User: The target is the Listeria protein Lmo0474.

Target sequence: MQNDMYNNIRLSVIQLIDSKKENLKENNIKLTIIKNEKDGYVVELDNDKCMAEIVVEEPTYTPYRYISFEVVSLMDGKVKIIYSWYDDETSQWSDIEKELNKGIQFLNNFKTMEQ

Starting nanobody sequence: QVQLVETGGGLVQPGGSLRLSCTASGFILPFNFMNWVRQAPGKGLEWLSGITRFGGKTYYADSVKGRFTISRDNAKNTLYLQMNSLQPDDTAVYFCAKLKPDYDDYDDYDIAILYWGQGTQVTVSS

Predicted structure:
């Protein structure tokens, strides 16, 4: 019972990322699955200009409930976090889906803005 | 509460080396992208290096590229900076840090820090 919410969210994130694999490839965003186990799902997304890491886990000592998502820009010899999102106890799946889509869009848009 | 503690600073001659450590207190280091920054006397913060949580990617400012190496050991909750070929201009207080997101292009040159430690002094003296 206590792990059902985590497991449902983890599996839903996996399904969401799977559904985006073709679009990510079409946008020249490399998807690397670092961890895909019951206790965690970790993926990295990167292109020439940005790197992102999505972490879904059941952490003990973190400021988020299950999800950490950060996007880092590497432009002009400078490093900046250009997007971050962390879930909390109030986050519904619709919030999670929205923020995951938003962060991925930062990757897509940042690449094209270079031009 | 997040507590970062930097160690390994000291006095070194030009051309020397130091290895800095940063240990997170009382928790697993939860943040994906971690950084080293420094502050020389009377100057603002300078970003030096960053590393992803799983260590697959590392990044360096031009001023330290080739001389400094960032690494981390997540099992020990520890971030490292190996500094070689130190010069007097490297004299500063060094901090490990989690940076804040910065969506505002007008403030691209400012470093905003979410968490940092007390720092460790590095002095390069000829």

Model: All structures and binding outcomes here are computed predictions, with no experiments behind them.

User: Numbering each chain sequentially, what does Gly56Ser do in the binder?

Model: Gly56, in the CDR2 loop, has no lasting contact with the target. Predicted affinity rises with serine, and this design becomes the current lead. Ser56 hydrogen-bonds to target Glu44, and neighbouring binder Lys57 gains a salt bridge to the same residue. A small hydroxyl probably suits this acidic spot by offering a hydrogen bond with little added bulk.

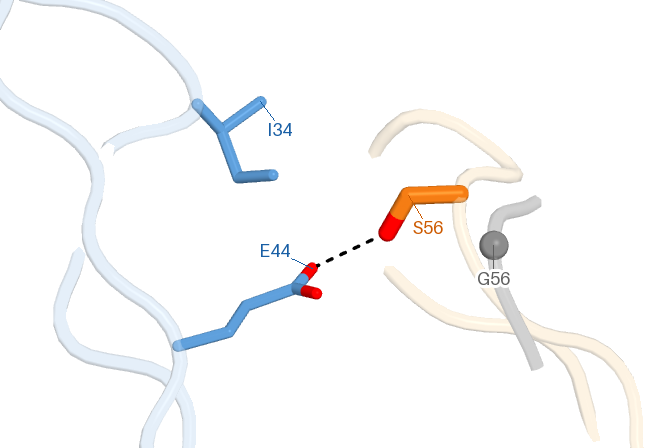
Gly56Ser is shown with the old residue in gray, the new one in orange, and target Ile34 and Glu44 in blue. Dashes in these pictures mark polar contacts in a single prediction; the text goes by what most predictions agree on, which may be fewer bonds.

User: What about Leu99Ala?

Model: Leu99 in CDR3 rests against target Val79 and Ile81. The substitution is predicted to be harmful, so leucine stays. Alanine still reaches Ile81 but loses Val79. Binder Tyr103 gains a hydrogen bond to the backbone of target Ser84, which apparently cannot make up for poorer coverage of this hydrophobic patch.

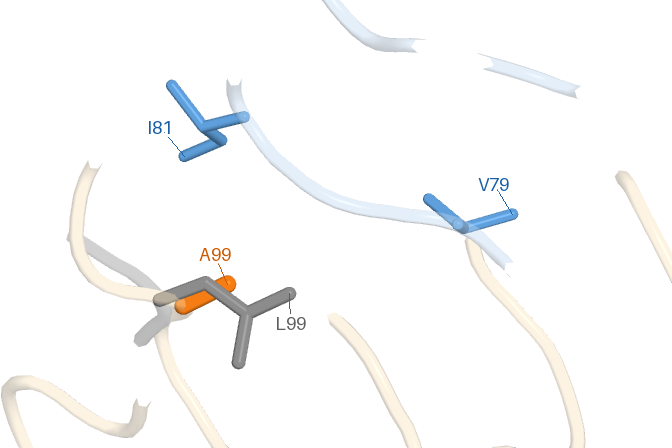
Leu99Ala is shown beside target Val79 and Ile81.

User: How does Asp104Gly fare?

Model: Asp104 in CDR3 only grazes target Lys80. Computed binding goes up, and Gly104 joins Ser56 in the current lead. The glycine backbone hydrogen-bonds to Lys80. Elsewhere, binder Phe27 gains contact with target Pro63, binder Tyr103 meets target Ile82, and binder Tyr106 hydrogen-bonds to target Ser73. Glycine allows backbone angles that other residues disfavor, which may let the loop settle closer.

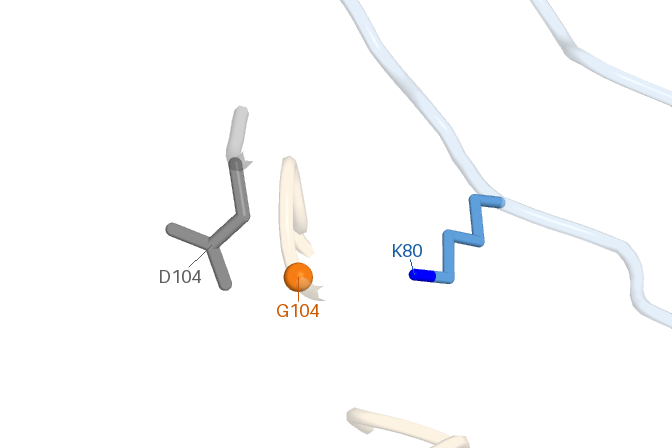
Asp104Gly is shown with target Lys80.

User: What happens with Lys100Phe + Tyr103Leu?

Model: Both sit in CDR3, where Lys100 brushes target Ile81 and Tyr103 lies against target Ile82 and Phe106. The modelled interface deteriorates sharply, and neither substitution is kept. Neither new residue holds a contact. Binder Phe27 and Leu99 also lose target Pro63 and Ile81, respectively, and binder Gly104 loses its backbone hydrogen bond. The disruption appears to spread beyond the loop, but it cannot be assigned to either substitution alone.

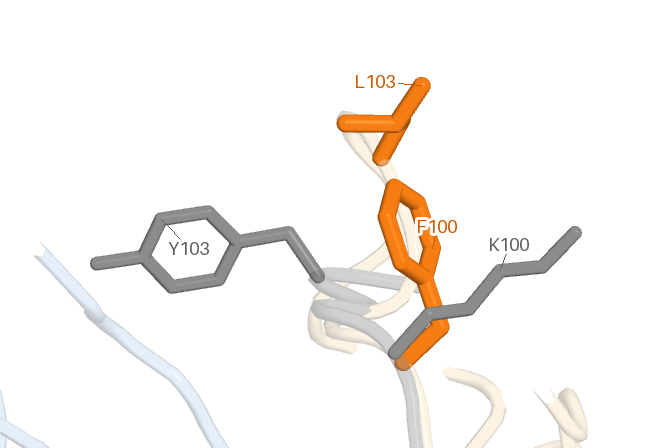
Lys100Phe + Tyr103Leu is shown with the old binder laid onto the new pose and no target residue near enough to draw.

User: And Phe27Leu?

Model: Phe27 in CDR1 lies along a target loop at Tyr61, Thr62 and Pro63. Predicted affinity falls, so the current lead stands. Leucine keeps only Tyr61, and binder Tyr106 loses its packing against target Lys78, although binder Tyr103 gains a hydrogen bond to the backbone of target Ser84. A broad aromatic ring probably spans this loop better than a branched chain.

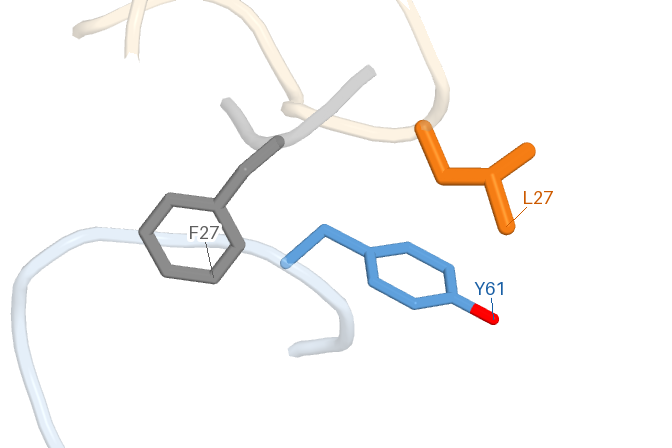
Phe27Leu is shown near target Tyr61, with the old binder laid onto the new pose.

User: What does Tyr109Phe do?

Model: Tyr109 in CDR3 covers target Lys78, Val79 and Lys80 and hydrogen-bonds to the Val79 backbone. Computed binding goes down steeply, and tyrosine is retained. Phenylalanine makes no stable contact, while binder Phe27 loses target Pro63 and binder Tyr106 loses its bond to target Ser73. Since only a hydroxyl is removed, its hydrogen bond likely anchors the ring and helps position the binder.

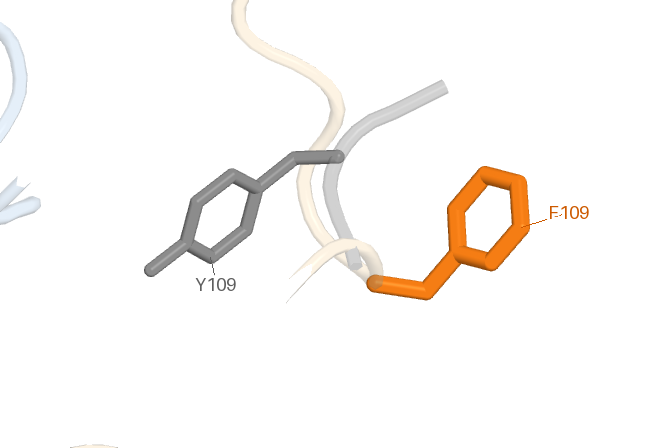
Tyr109Phe is shown with the old binder laid onto the new pose and no target residue within drawing range.

User: How about Pro30Gly + Phe54Tyr?

Model: Pro30 in CDR1 touches target Tyr86, and Phe54 in CDR2 touches target Val42. The modelled interface improves, so both substitutions enter the current lead. Gly30 skims target Thr62, Pro63 and Tyr64, while Tyr54 keeps Val42 and adds a hydrogen bond to target Glu57. Binder Asn32 also gains one to the backbone of target Ser68. The added hydroxyl, a more flexible CDR1 or both could be responsible.

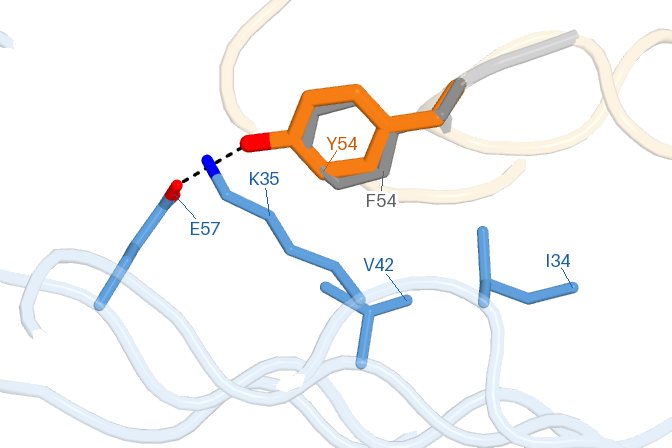
Phe54Tyr is shown among target Ile34, Lys35, Val42 and Glu57.

User: What comes of Pro101Tyr?

Model: Pro101 in CDR3 sits against target Ile81. This substitution is predicted to be harmful and is left out. Tyrosine reaches target Ile81, Ile82 and Tyr83, but binder Asp102 loses its packing against target Lys80, binder Tyr103 loses Ile82, and binder Gly104 loses its backbone hydrogen bond. The large ring seems to gain contacts at its neighbours' expense.

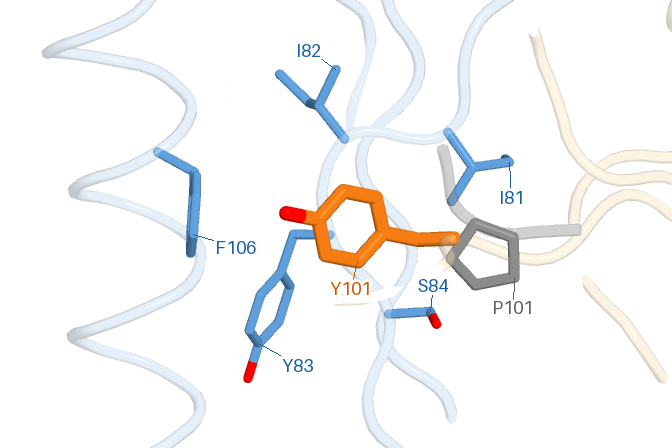
Pro101Tyr is shown with target Ile81, Ile82, Tyr83, Ser84 and Phe106.

User: And Phe33Glu?

Model: Phe33 in CDR1 nestles against target Met51 and Val72, and its backbone hydrogen-bonds to target Glu70. Predicted affinity falls sharply, leaving the current lead in place. No reliable binding arrangement emerges, so new contacts cannot be described. A negative charge is plausibly costly on a hydrophobic patch next to the acidic Glu70.

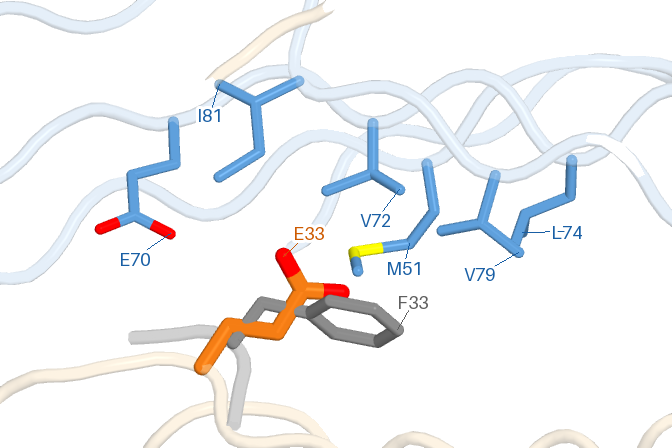
Phe33Glu is laid onto the earlier design's pose, near target Met51, Glu70, Val72, Leu74, Val79 and Ile81.

User: What is the effect of Tyr54His?

Model: Binder Tyr54 contacts target Val42 and hydrogen-bonds to target Glu57. The modelled interface deteriorates greatly, so tyrosine stays. Histidine touches target Val42 and Val55 and bonds through its backbone to target Glu53, while binder Arg53 gains a hydrogen bond to target Tyr64. However, the Glu57 bond disappears, as does the one from binder Asn32 to the target Ser68 backbone. The shorter ring may fail to reach Glu57, though the contacts do not fully explain so large a drop.

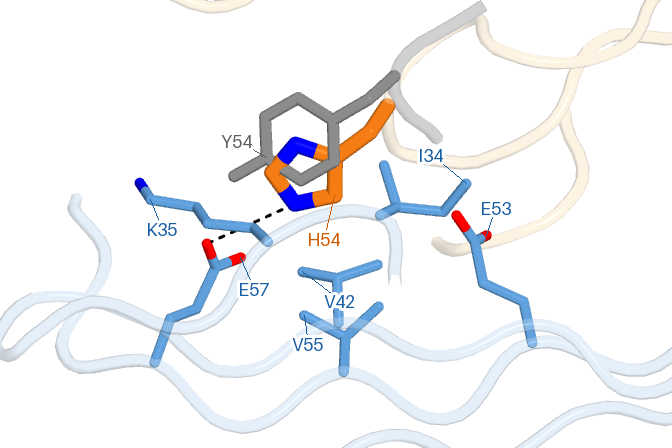
Tyr54His is shown with target Ile34, Lys35, Val42, Glu53, Val55 and Glu57.

User: How does Phe31Leu turn out?

Model: Phe31 in CDR1 leans on target Pro63 and Tyr86. Computed binding goes down, and the design is set aside. Leucine finds no lasting partner, and binder Asn32 loses its bond to the target Ser68 backbone, although binder Thr52 picks up target Glu53. A flat aromatic face probably fits the proline and tyrosine rings better.

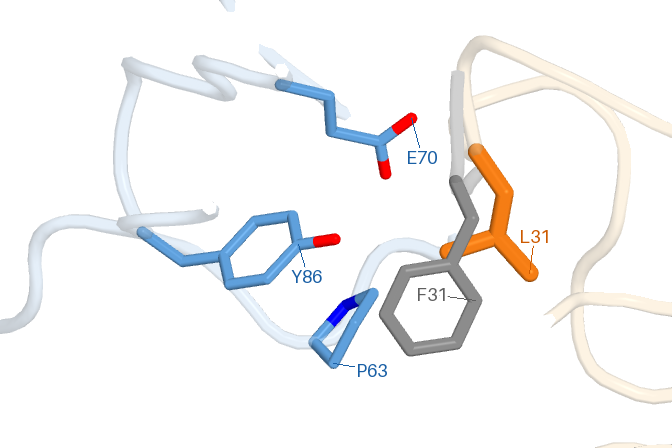
Phe31Leu is shown beside target Pro63, Glu70 and Tyr86.

User: What about Phe33Leu?

Model: Binder Phe33 has its ring on target Met51 and Val72 and its backbone bonded to target Glu70. Leucine is predicted to be harmful and is not adopted. It preserves the backbone bond but touches target Val79 instead. Binder Thr52 loses Met51, and binder Leu99 loses target Val79 and Ile81. Gains elsewhere, including a salt bridge from binder Asp102 to target Lys80, do not compensate. The phenyl ring seems to organize a hydrophobic cluster.

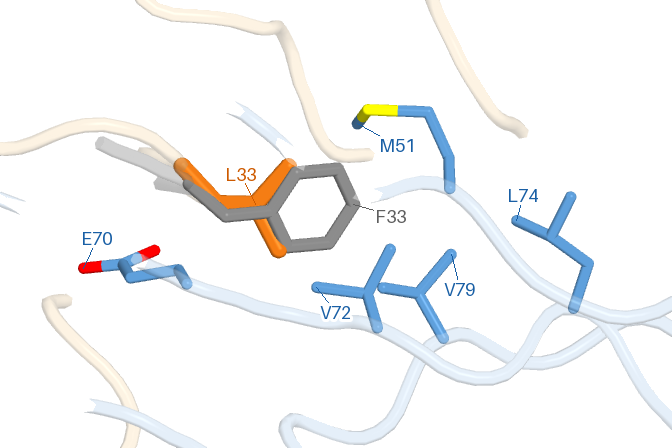
Phe33Leu is shown with target Met51, Glu70, Val72, Leu74 and Val79.

User: And Phe27Trp?

Model: In the current lead, Phe27 touches target Thr62 and Pro63. The substitution is predicted to be harmless but brings no clear gain, so phenylalanine stays. Tryptophan keeps those contacts and adds target Tyr61, while binder Asn32 meets target Glu53. Together with the leucine result, this suggests that an aromatic face matters more than its exact size.

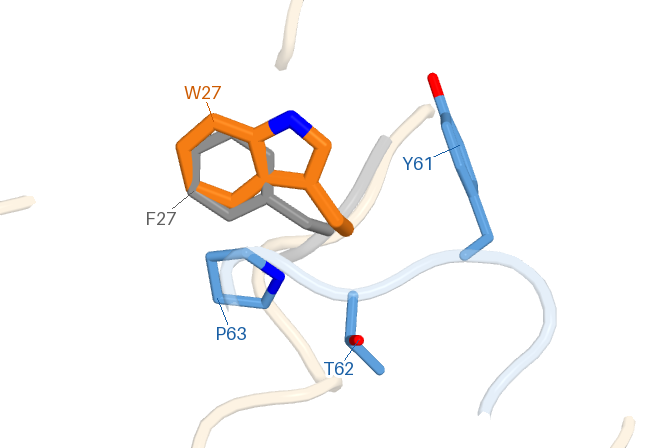
Phe27Trp is shown against target Tyr61, Thr62 and Pro63.

User: What does Pro101Ala do?

Model: Binder Pro101 rests on target Ile81. Predicted affinity is essentially unchanged, and the current lead keeps proline. Alanine lightly brushes target Ile81 and Ser84. Given the tyrosine result, this position probably needs compactness more than proline's rigidity.

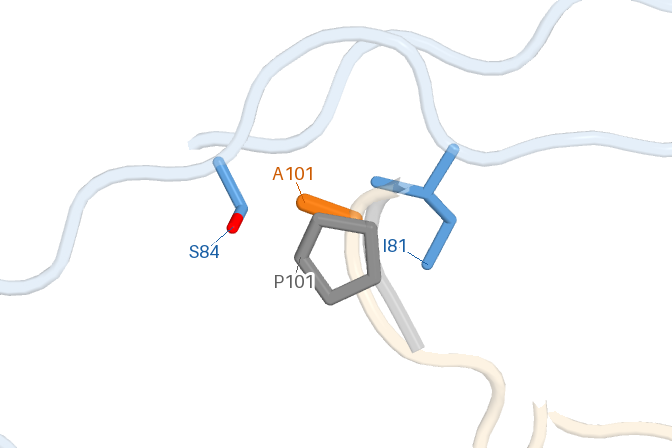
Pro101Ala is shown near target Ile81 and Ser84.

User: How does Phe33Pro fare?

Model: Binder Phe33 contacts target Met51 and Val72 through its side chain and target Glu70 through its backbone. Computed binding goes down drastically, and the design is dropped. The prediction settles on no trustworthy pose. Proline lacks both an aromatic ring and a backbone NH, so it may remove the packing and the hydrogen bond together.

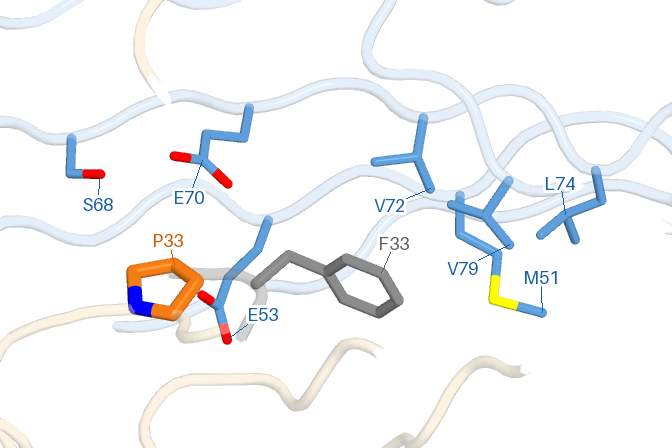
Phe33Pro is shown with target Met51, Glu53, Ser68, Glu70, Val72, Leu74 and Val79.

User: What happens with Gly30Trp?

Model: Binder Gly30 makes only glancing contact with target Thr62, Pro63 and Tyr64. The modelled interface deteriorates, so glycine remains. Tryptophan holds no contact of its own, binder Phe27 loses Thr62 and Pro63, and binder Asn32 loses its bond to the target Ser68 backbone. Binder Lys57 does gain packing against target Glu44, but the added bulk likely unsettles CDR1.

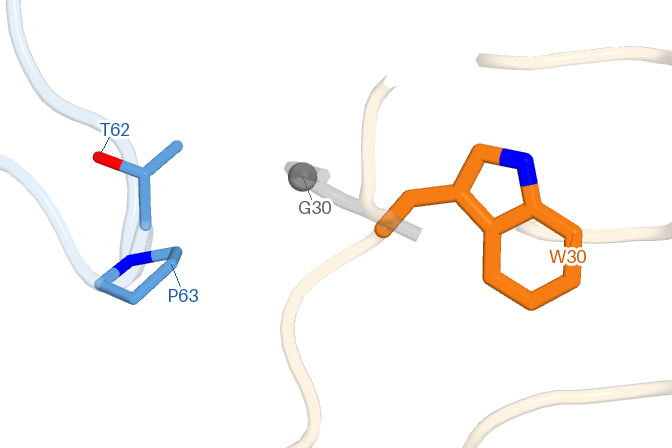
Gly30Trp is shown beside target Thr62 and Pro63.

User: And Leu99Ile?

Model: Binder Leu99 spans target Val79 and Ile81. Predicted affinity falls, and leucine is kept. Isoleucine holds only Val79, and binder Tyr106 loses its backbone hydrogen bond to target Lys78, although binder Asn32 gains contact with target Glu53. Like alanine, isoleucine covers just part of the patch, suggesting that leucine's shape matters as well as its hydrophobicity.

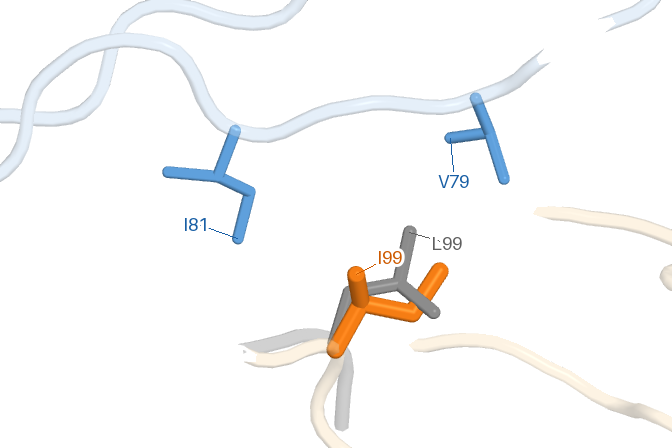
Leu99Ile is shown with target Val79 and Ile81.

User: Which design is best overall?

Model: The best carries Pro30Gly + Phe54Tyr + Gly56Ser + Asp104Gly. Its predicted binding is far better than that of the starting design, and its interface is modelled with confidence.

Final sequence: QVQLVETGGGLVQPGGSLRLSCTASGFILGFNFMNWVRQAPGKGLEWLSGITRYGSKTYYADSVKGRFTISRDNAKNTLYLQMNSLQPDDTAVYFCAKLKPDYGDYDDYDIAILYWGQGTQVTVSS

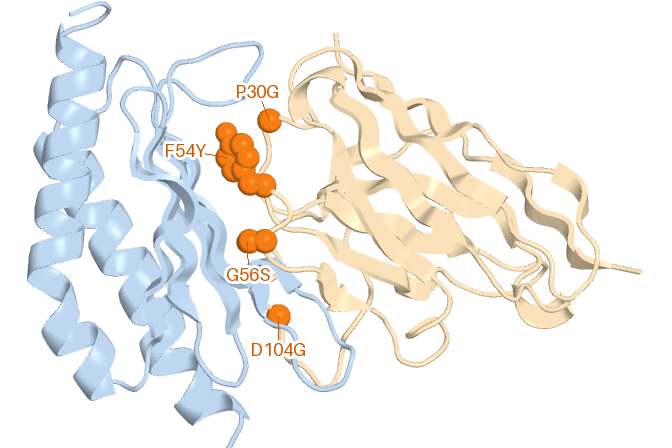
The whole final complex is shown with the target in pale blue, the binder in pale orange, and side chains that differ from the start as orange spheres.

User: What does this target want from a binder?

Model: The predictions favor a closely fitted hydrophobic centre, with binder Phe33 on target Met51 and Val72 and binder Leu99 across target Val79 and Ile81. Around target Pro63, they favor aromatic rings at binder positions 27 and 31.

Along the target's acidic residues, they favor hydrogen-bond donors, with binder Ser56 at Glu44 and Tyr54 at Glu57. Binder Arg53, Lys57 and Lys98 add modelled salt bridges, though no substitution tests them. In CDR3, the preferred design has glycine at 104, backbone bonds to target Lys80 and Ile81, and the Tyr109 hydroxyl on the backbone of target Val79.

The predictions disfavor bulky rings at binder positions 30 and 101, glutamate, proline or leucine at 33, histidine at 54, loss of the hydroxyl at 109, and the pair Lys100Phe + Tyr103Leu. Above all, they favor substitutions that add an interaction while leaving the neighbouring contacts intact.